An acidic helix is an awkward thing to bind: its carboxylates are well hydrated, and a partner has to repay the cost of removing that water while also fitting the nonpolar groups nearby. The site here, on the CobB/CobQ-like glutamine amidotransferase domain-containing protein from Mogibacterium, combined such a helix with neighbouring loops. The binder was a nanobody. All structures and binding effects below were computed, and none was measured.

Target sequence: MNKLNITWCWPDILNLHGDRGNVMALVRIAEKMGLEAEVHKVVNFGDEIDLDNTDILLLNPGEFKSCEYIVNAFSRIKEDLDDYIYRGGVILAVGTTGASFGKTIRKLDGTAVTGLGYLDMECRERDSIVGDDLICKMRETGFDLNGSQIQVMDTFLNGDIALGDVEYGYGNCSYEDRREGARTENLIFTNMLGPVLVKNPWLAQELILWAMSSKGVMNLLKPDEGEFELERKSLECVRRYNQTKQNK

Starting nanobody: QVQLVESGGGSVQAGGSLRLSCAASGVTSSIKLMGWFRQAPGKQREFVAAIRLKTGKTYYADSVKGRFTITRDNAKNTMYLQMDSLKPEDTAVYYCNAYSRRDGYLIKRYWGQGTQVTVSS

Computed backbone of the complex, before any changes:
Amino acid sequence: MNKLNITWCWPDILNLHGDRGNVMALVRIAEKMGLEAEVHKVVNFGDEIDLDNTDILLLNPGEFKSCEYIVNAFSRIKEDLDDYIYRGGVILAVGTTGASFGKTIRKLDGTAVTGLGYLDMECRERDSIVGDDLICKMRETGFDLNGSQIQVMDTFLNGDIALGDVEYGYGNCSYEDRREGARTENLIFTNMLGPVLVKNPWLAQELILWAMSSKGVMNLLKPDEGEFELERKSLECVRRYNQTKQNK
Amino acid sequence: QVQLVESGGGSVQAGGSLRLSCAASGVTSSIKLMGWFRQAPGKQREFVAAIRLKTGKTYYADSVKGRFTITRDNAKNTMYLQMDSLKPEDTAVYYCNAYSRRDGYLIKRYWGQGTQVTVSS
């Protein structure tokens, strides 16, 4: 049985919204695809991160201040992280943790931290929270993704690197910009919560397919079409509700 | 700019061997990694192997470990992939790829044109 190695980064620190469901969704869906999922916790920022034994690197949302510690942790292994991304290693950074993979992290006090620089973007700490539903169409896959936003940062993209195009919600930085998240290679950042992989199991399946493709494993079991019916119906309910609000 | 020229593809019977070459030219001092990806008809492009040019550290997809060997000749700016014990499942177009980090920030990829490898049973 082929293994899927999931590195769960700092689960007790990066737990701002209780997004433990993301790792559970990855494990559940990997098993339905005929894989043995193994979860490797990285507990403290100073602990080793074994990228050679990682297929999916998962960073759930944390407080904005954690972004600098994430940058420091990965900076110690920056060459190995470059290699990981090169060979198709998957990274999911949810919410604030996406800022660590950008170029600039700008704090409210006016100071800035240089990020890891994989995504050509600047993230700016907000002095207020944006709360809303979020529905977007993921670029290249065409998936409809849905969830919620509880945003403490704005993201400003340089170039055409958005993860998706907003159908409803705030997205990266304004209601007018209509862009959500960012992507380079198999590194994705999204503002979408819910947990995002619980709400969008087709995304979890896609990330697993990317990870296993990077290892040369191509013939995976696919969940039956009806397996995600409840999640699909939930998306349609959220979409219909938000369309009714807009039609007033 | 970086240009990549592949050679060495062809047809072999299962159990046979091939050696792919990829020569890099242009601004080659910026290249950090070189590697091979492959794509079979109707499938996604998948990682095969890579080598970090400065140190010689190598990476292999699980499907090719023990059968494929990636090496480098930095004097010639050339990377090689020795493919032994070939299987019909290895049939694909093989693409050389180089990876550089411009000004310490953005990642830039360069792709070769591809070379066909066909393994018959």

Residues are numbered sequentially along each chain, without an antibody numbering scheme. Each mutant was built on the running best and compared with it.

## Mutant 1: positions 35 and 109

Changing G to D at position 35 (CDR1) and R to K at position 109 (CDR3) gave a mutant that ranked far worse, and the starting design stayed. Both original residues had engaged target Y86: G35 through a backbone hydrogen bond, and R109 by packing against it and hydrogen bonding to its backbone. R109 also formed a salt bridge with target E185. The mutant could not be placed confidently, so its contacts were unknown. A carboxylate may have crowded the tyrosine, but neither mutation could be blamed individually.

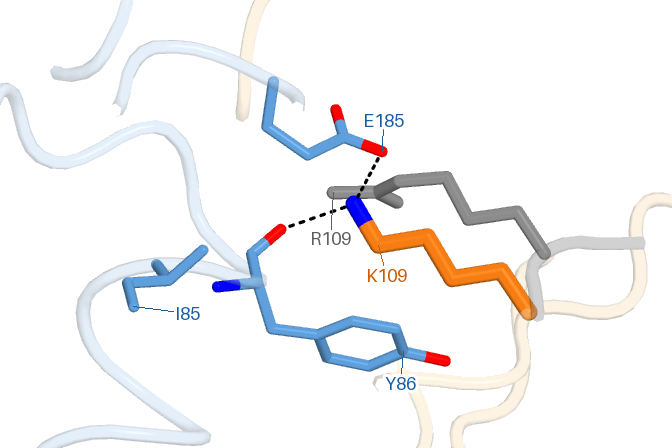
R to K at position 109 near target I85, Y86 and E185, with the old side chain gray, the new one orange and target residues blue. In every panel, a dashed line is a polar contact in that particular model; the text goes by what most predictions agree on, which may be fewer bonds.

## Mutant 2: position 99

With Y to L at position 99 in CDR3, predicted affinity was essentially unchanged, and the mutation was not kept. The tyrosine had rested against target D82 and Y86, whereas leucine reached only Y86. An aromatic ring appeared dispensable here.

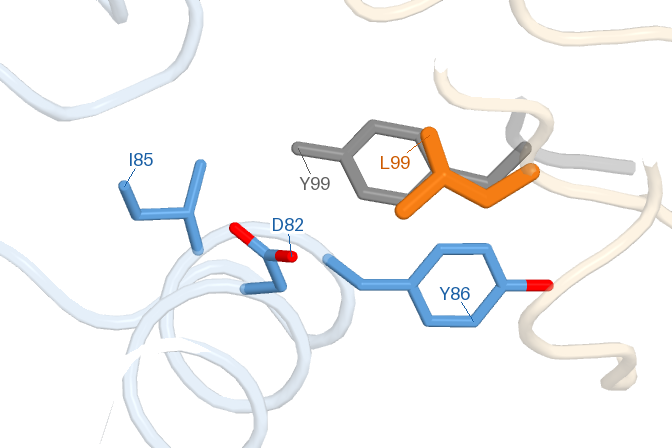
Y to L at position 99, with target D82, I85 and Y86.

## Mutant 3: position 101

R to K at position 101 in CDR3 ranked about the same and was left behind. Lysine preserved the salt bridge to target D82. It gave up arginine's hydrogen bond to the backbone of target L116, but also escaped the nearby positive charge of target K78. These effects, along with small shifts elsewhere, may have cancelled.

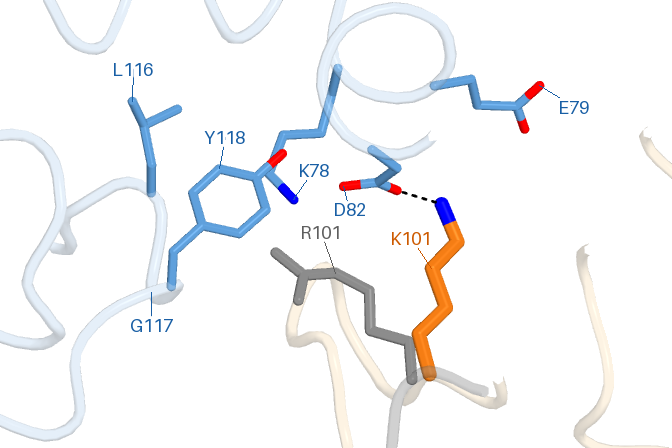
R to K at position 101, with target K78, D82 and L116 among the residues drawn.

## Mutant 4: position 33

L to I at position 33 in CDR1 increased predicted affinity, and this mutant became the running best. Both isomers lay against target D83 and Y86. Elsewhere, binder Y99 traded its packing on target D82 for a hydrogen bond to target E185, and binder I107 eased away from target Y118. The contacts offered no clear explanation, though isoleucine's beta branch may have suited the local backbone.

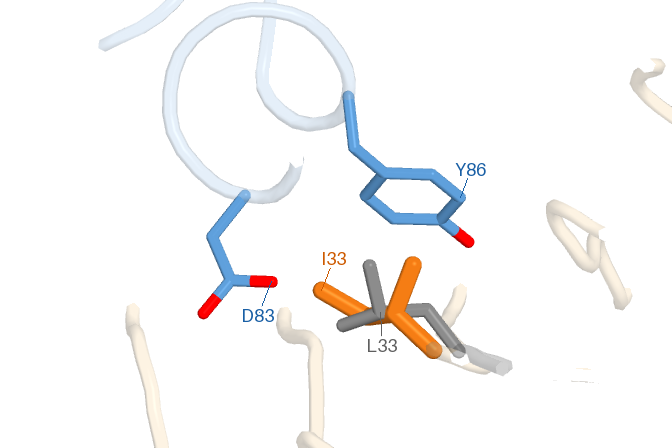
L to I at position 33, with target D83 and Y86.

## Mutant 5: position 109

Predicted affinity decreased with R to Y at position 109, so arginine stayed. Tyrosine packed against target Y86 and E185, but the salt bridge to E185 and the hydrogen bond to the Y86 backbone were gone. Binder Y99 also switched its hydrogen bond from target E185 to D82. A neutral ring apparently could not replace a guanidinium group that served both a carboxylate and a backbone carbonyl.

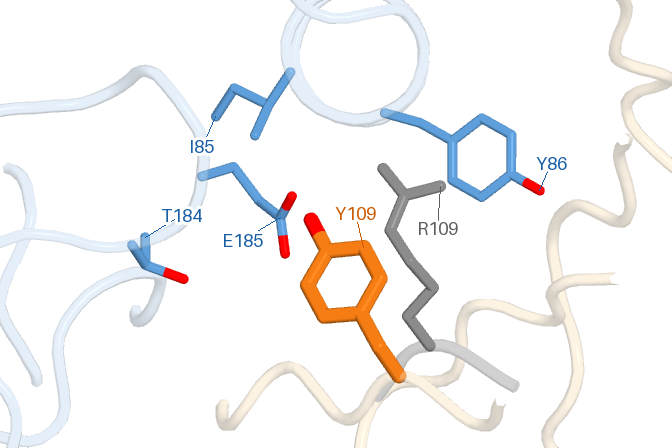
R to Y at position 109, with target I85, Y86, T184 and E185.

## Mutant 6: positions 107 and 109

The combination of I to T at position 107 and R to K at position 109, both in CDR3, ranked worse and was dropped. Isoleucine and threonine each only grazed the target near Y118. Lysine kept the salt bridge to target E185 but lacked the hydrogen bond to the target Y86 backbone, and binder Y99 lost its bond to E185. Charge alone may have been insufficient at 109, although the smaller, more polar residue at 107 could also have been responsible.

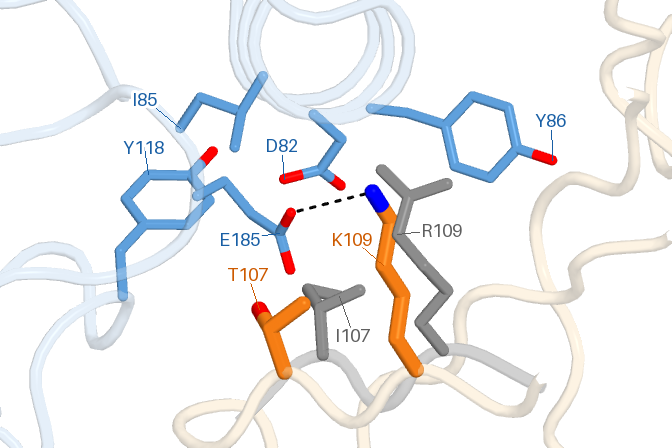
I to T at position 107 and R to K at position 109, with target Y86, Y118 and E185 among the residues drawn.

## Mutant 7: position 99

Y to M at position 99 ranked better and joined I33 in the running best. Methionine gave up the hydrogen bond to target E185 and packed against both target D82 and Y86. Its flexible, unbranched chain may have fitted more closely than tyrosine or leucine. That inference was tentative, since leucine had been tested before the change at position 33, and the starting tyrosine had touched the same two residues.

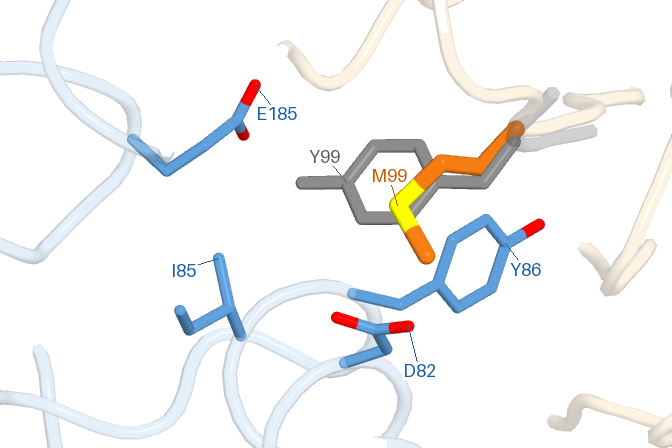
Y to M at position 99, with target D82, I85, Y86 and E185.

## Mutant 8: positions 106 and 109

A large decrease in predicted affinity followed L to F at position 106 and R to L at position 109, and neither CDR3 mutation was retained. Phenylalanine lay against target D120, as leucine had. L109 still touched target Y86 but lost the backbone hydrogen bond and all contact with target E185, while binder Y105 left target G117. The missing polar bonds were a likely cause, in line with mutant 5, but F106 was never tested alone.

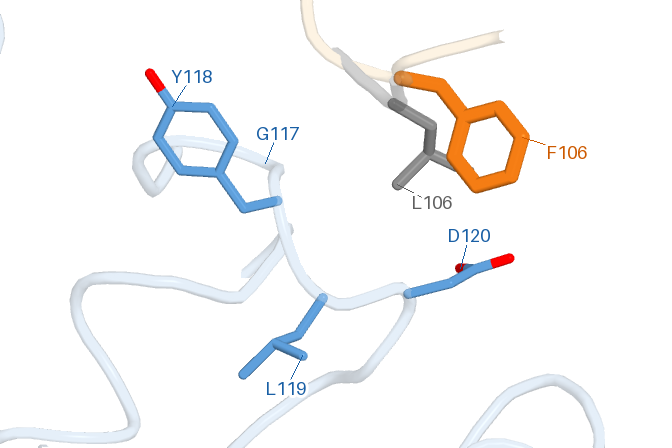
L to F at position 106, with target G117, Y118, L119 and D120.

## Mutant 9: position 97

N to D at position 97 in CDR3 made little difference to the ranking and was not adopted. Aspartate, nearly identical in shape, kept the packing and both hydrogen bonds with target Y86. Binder S63 lost a backbone bond to target K215. Geometry seemed to matter more than charge at position 97.

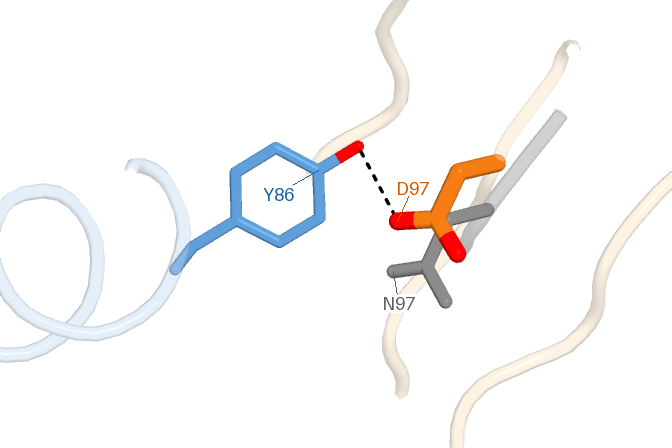
N to D at position 97, with target Y86.

## Mutant 10: positions 50 and 52

In CDR2, A to Q at position 50 with R to W at position 52 ranked far worse, leaving the running best as it was. A50 had sat against target Y86, and R52 had touched target E79 and formed salt bridges with target D80 and D83. No reliable binding arrangement emerged for the mutant. Crowding at 50 and loss of charge at 52 were both plausible causes, and the pair could not separate them.

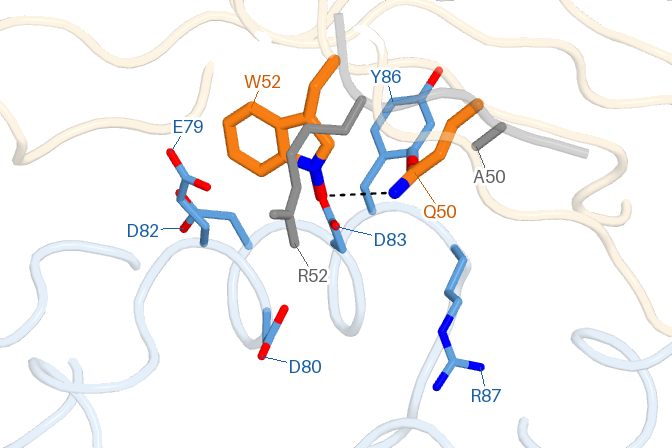
A to Q at position 50 and R to W at position 52, with target E79, D80, D83 and Y86 among the residues drawn.

## Mutant 11: positions 34 and 107

Predicted affinity increased with M to T at position 34 (CDR1) and I to L at position 107 (CDR3), and both entered the running best. Residue 34 had only marginal contact with target Y86 before and after. Leucine packed on target I85 and Y118, a patch suited to a nonpolar side chain, just as isoleucine had in the running best. Binder S63 lost its backbone bond to target K215. The contacts did not explain the gain or show which mutation produced it.

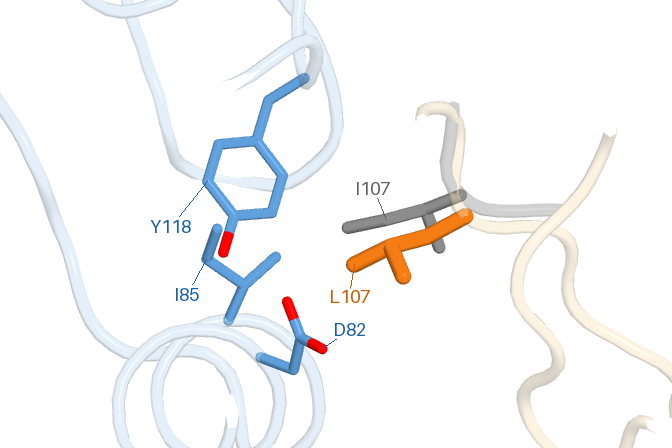
I to L at position 107, with target D82, I85 and Y118.

## Mutant 12: position 50

A to I at position 50 sharply decreased predicted affinity and was discarded. The larger side chain reached target D83 as well as Y86, but its neighbours paid: binder Y59 lost its hydrogen bond and packing with D83, and binder R52 lost its salt bridge to target D80. New hydrogen bonds from these two, to target R87 and the E79 backbone respectively, evidently did not compensate. Position 50 seemed to have little spare room, which would also fit the glutamine in mutant 10.

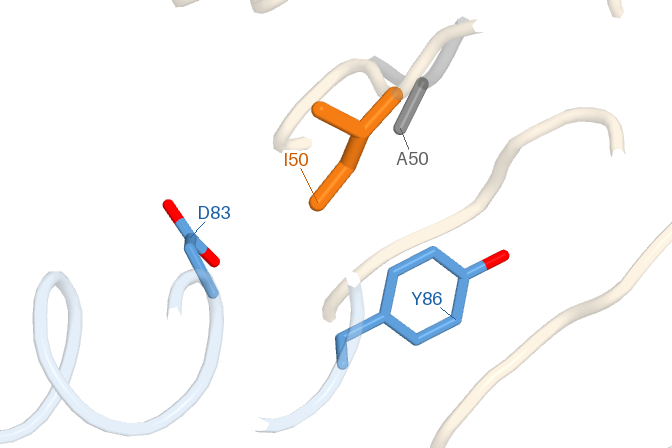
A to I at position 50, with target D83 and Y86.

## Mutant 13: position 54

The ranking held steady with K to S at position 54 in CDR2, and lysine remained. It had made no lasting contact, whereas serine hydrogen bonded to target E79. At the edge of the interface, such a bond may merely have replaced one to water.

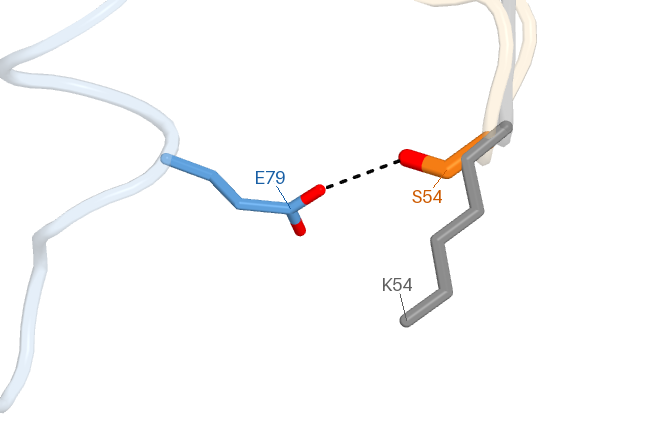
K to S at position 54, with target E79.

## Mutant 14: position 55

T to D at position 55 in CDR2 left predicted affinity about level and was not carried forward. Neither residue engaged the target persistently, although binder R52 stopped packing on target E79. The added charge was probably too distant from the acidic helix to matter much.

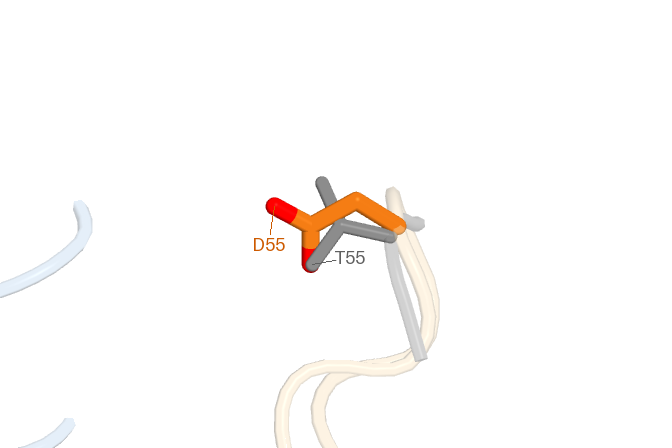
T to D at position 55, with no target residue close enough to draw.

## Mutant 15: position 100

S to T at position 100 in CDR3 ranked neither better nor worse, so serine stayed. Neither side chain made sustained contact with the target, and the extra methyl group presumably had nothing there to pack against.

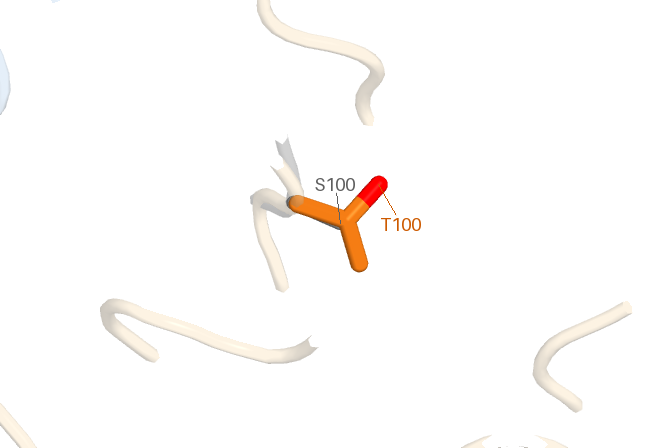
S to T at position 100, with no target residue close enough to draw.

## The overall best

Mutant 11 was the overall best, carrying I33, T34, M99 and L107. It ranked far better than the starting design, and its interface was predicted with confidence.

Final nanobody: QVQLVESGGGSVQAGGSLRLSCAASGVTSSIKITGWFRQAPGKQREFVAAIRLKTGKTYYADSVKGRFTITRDNAKNTMYLQMDSLKPEDTAVYYCNAMSRRDGYLLKRYWGQGTQVTVSS

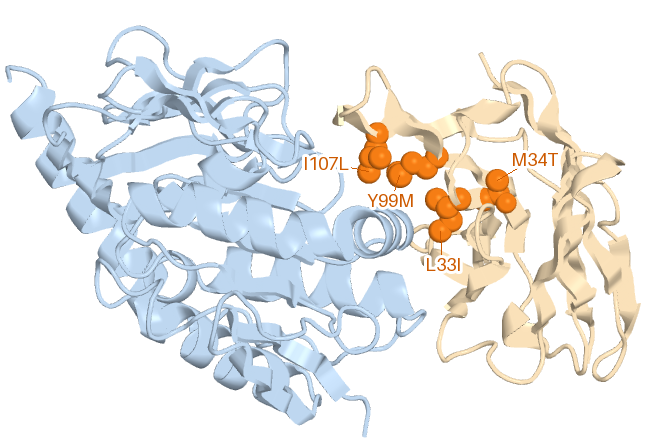
The whole final complex, with the target pale blue, the binder pale orange and side chains that differ from the start as orange spheres.

## What the predictions favored

The interface centred on target Y86, enclosed by binder I33, G35, F37, A50, N97, M99 and R109. The predictions favored isoleucine at 33, methionine at 99 and a small residue at 50, while 97 accepted asparagine or aspartate. Arginine was preferred at 109, where it linked the Y86 backbone to target E185. Binder L107 covered target I85 and Y118, though its benefit was seen only together with T34.

Positive side chains met the acidic surface: binder R52 paired with target D80 and D83, binder K57 with target D52 and D80, and either arginine or lysine at 101 with target D82. Binder Y59 added a hydrogen bond to target D83. The substitutions tried at 54, 55 and 100 mattered little.

The predictions argued most directly against enlarging A50 or replacing R109. Aspartate at 35 and tryptophan at 52 also warranted caution, although each appeared only in a double mutant.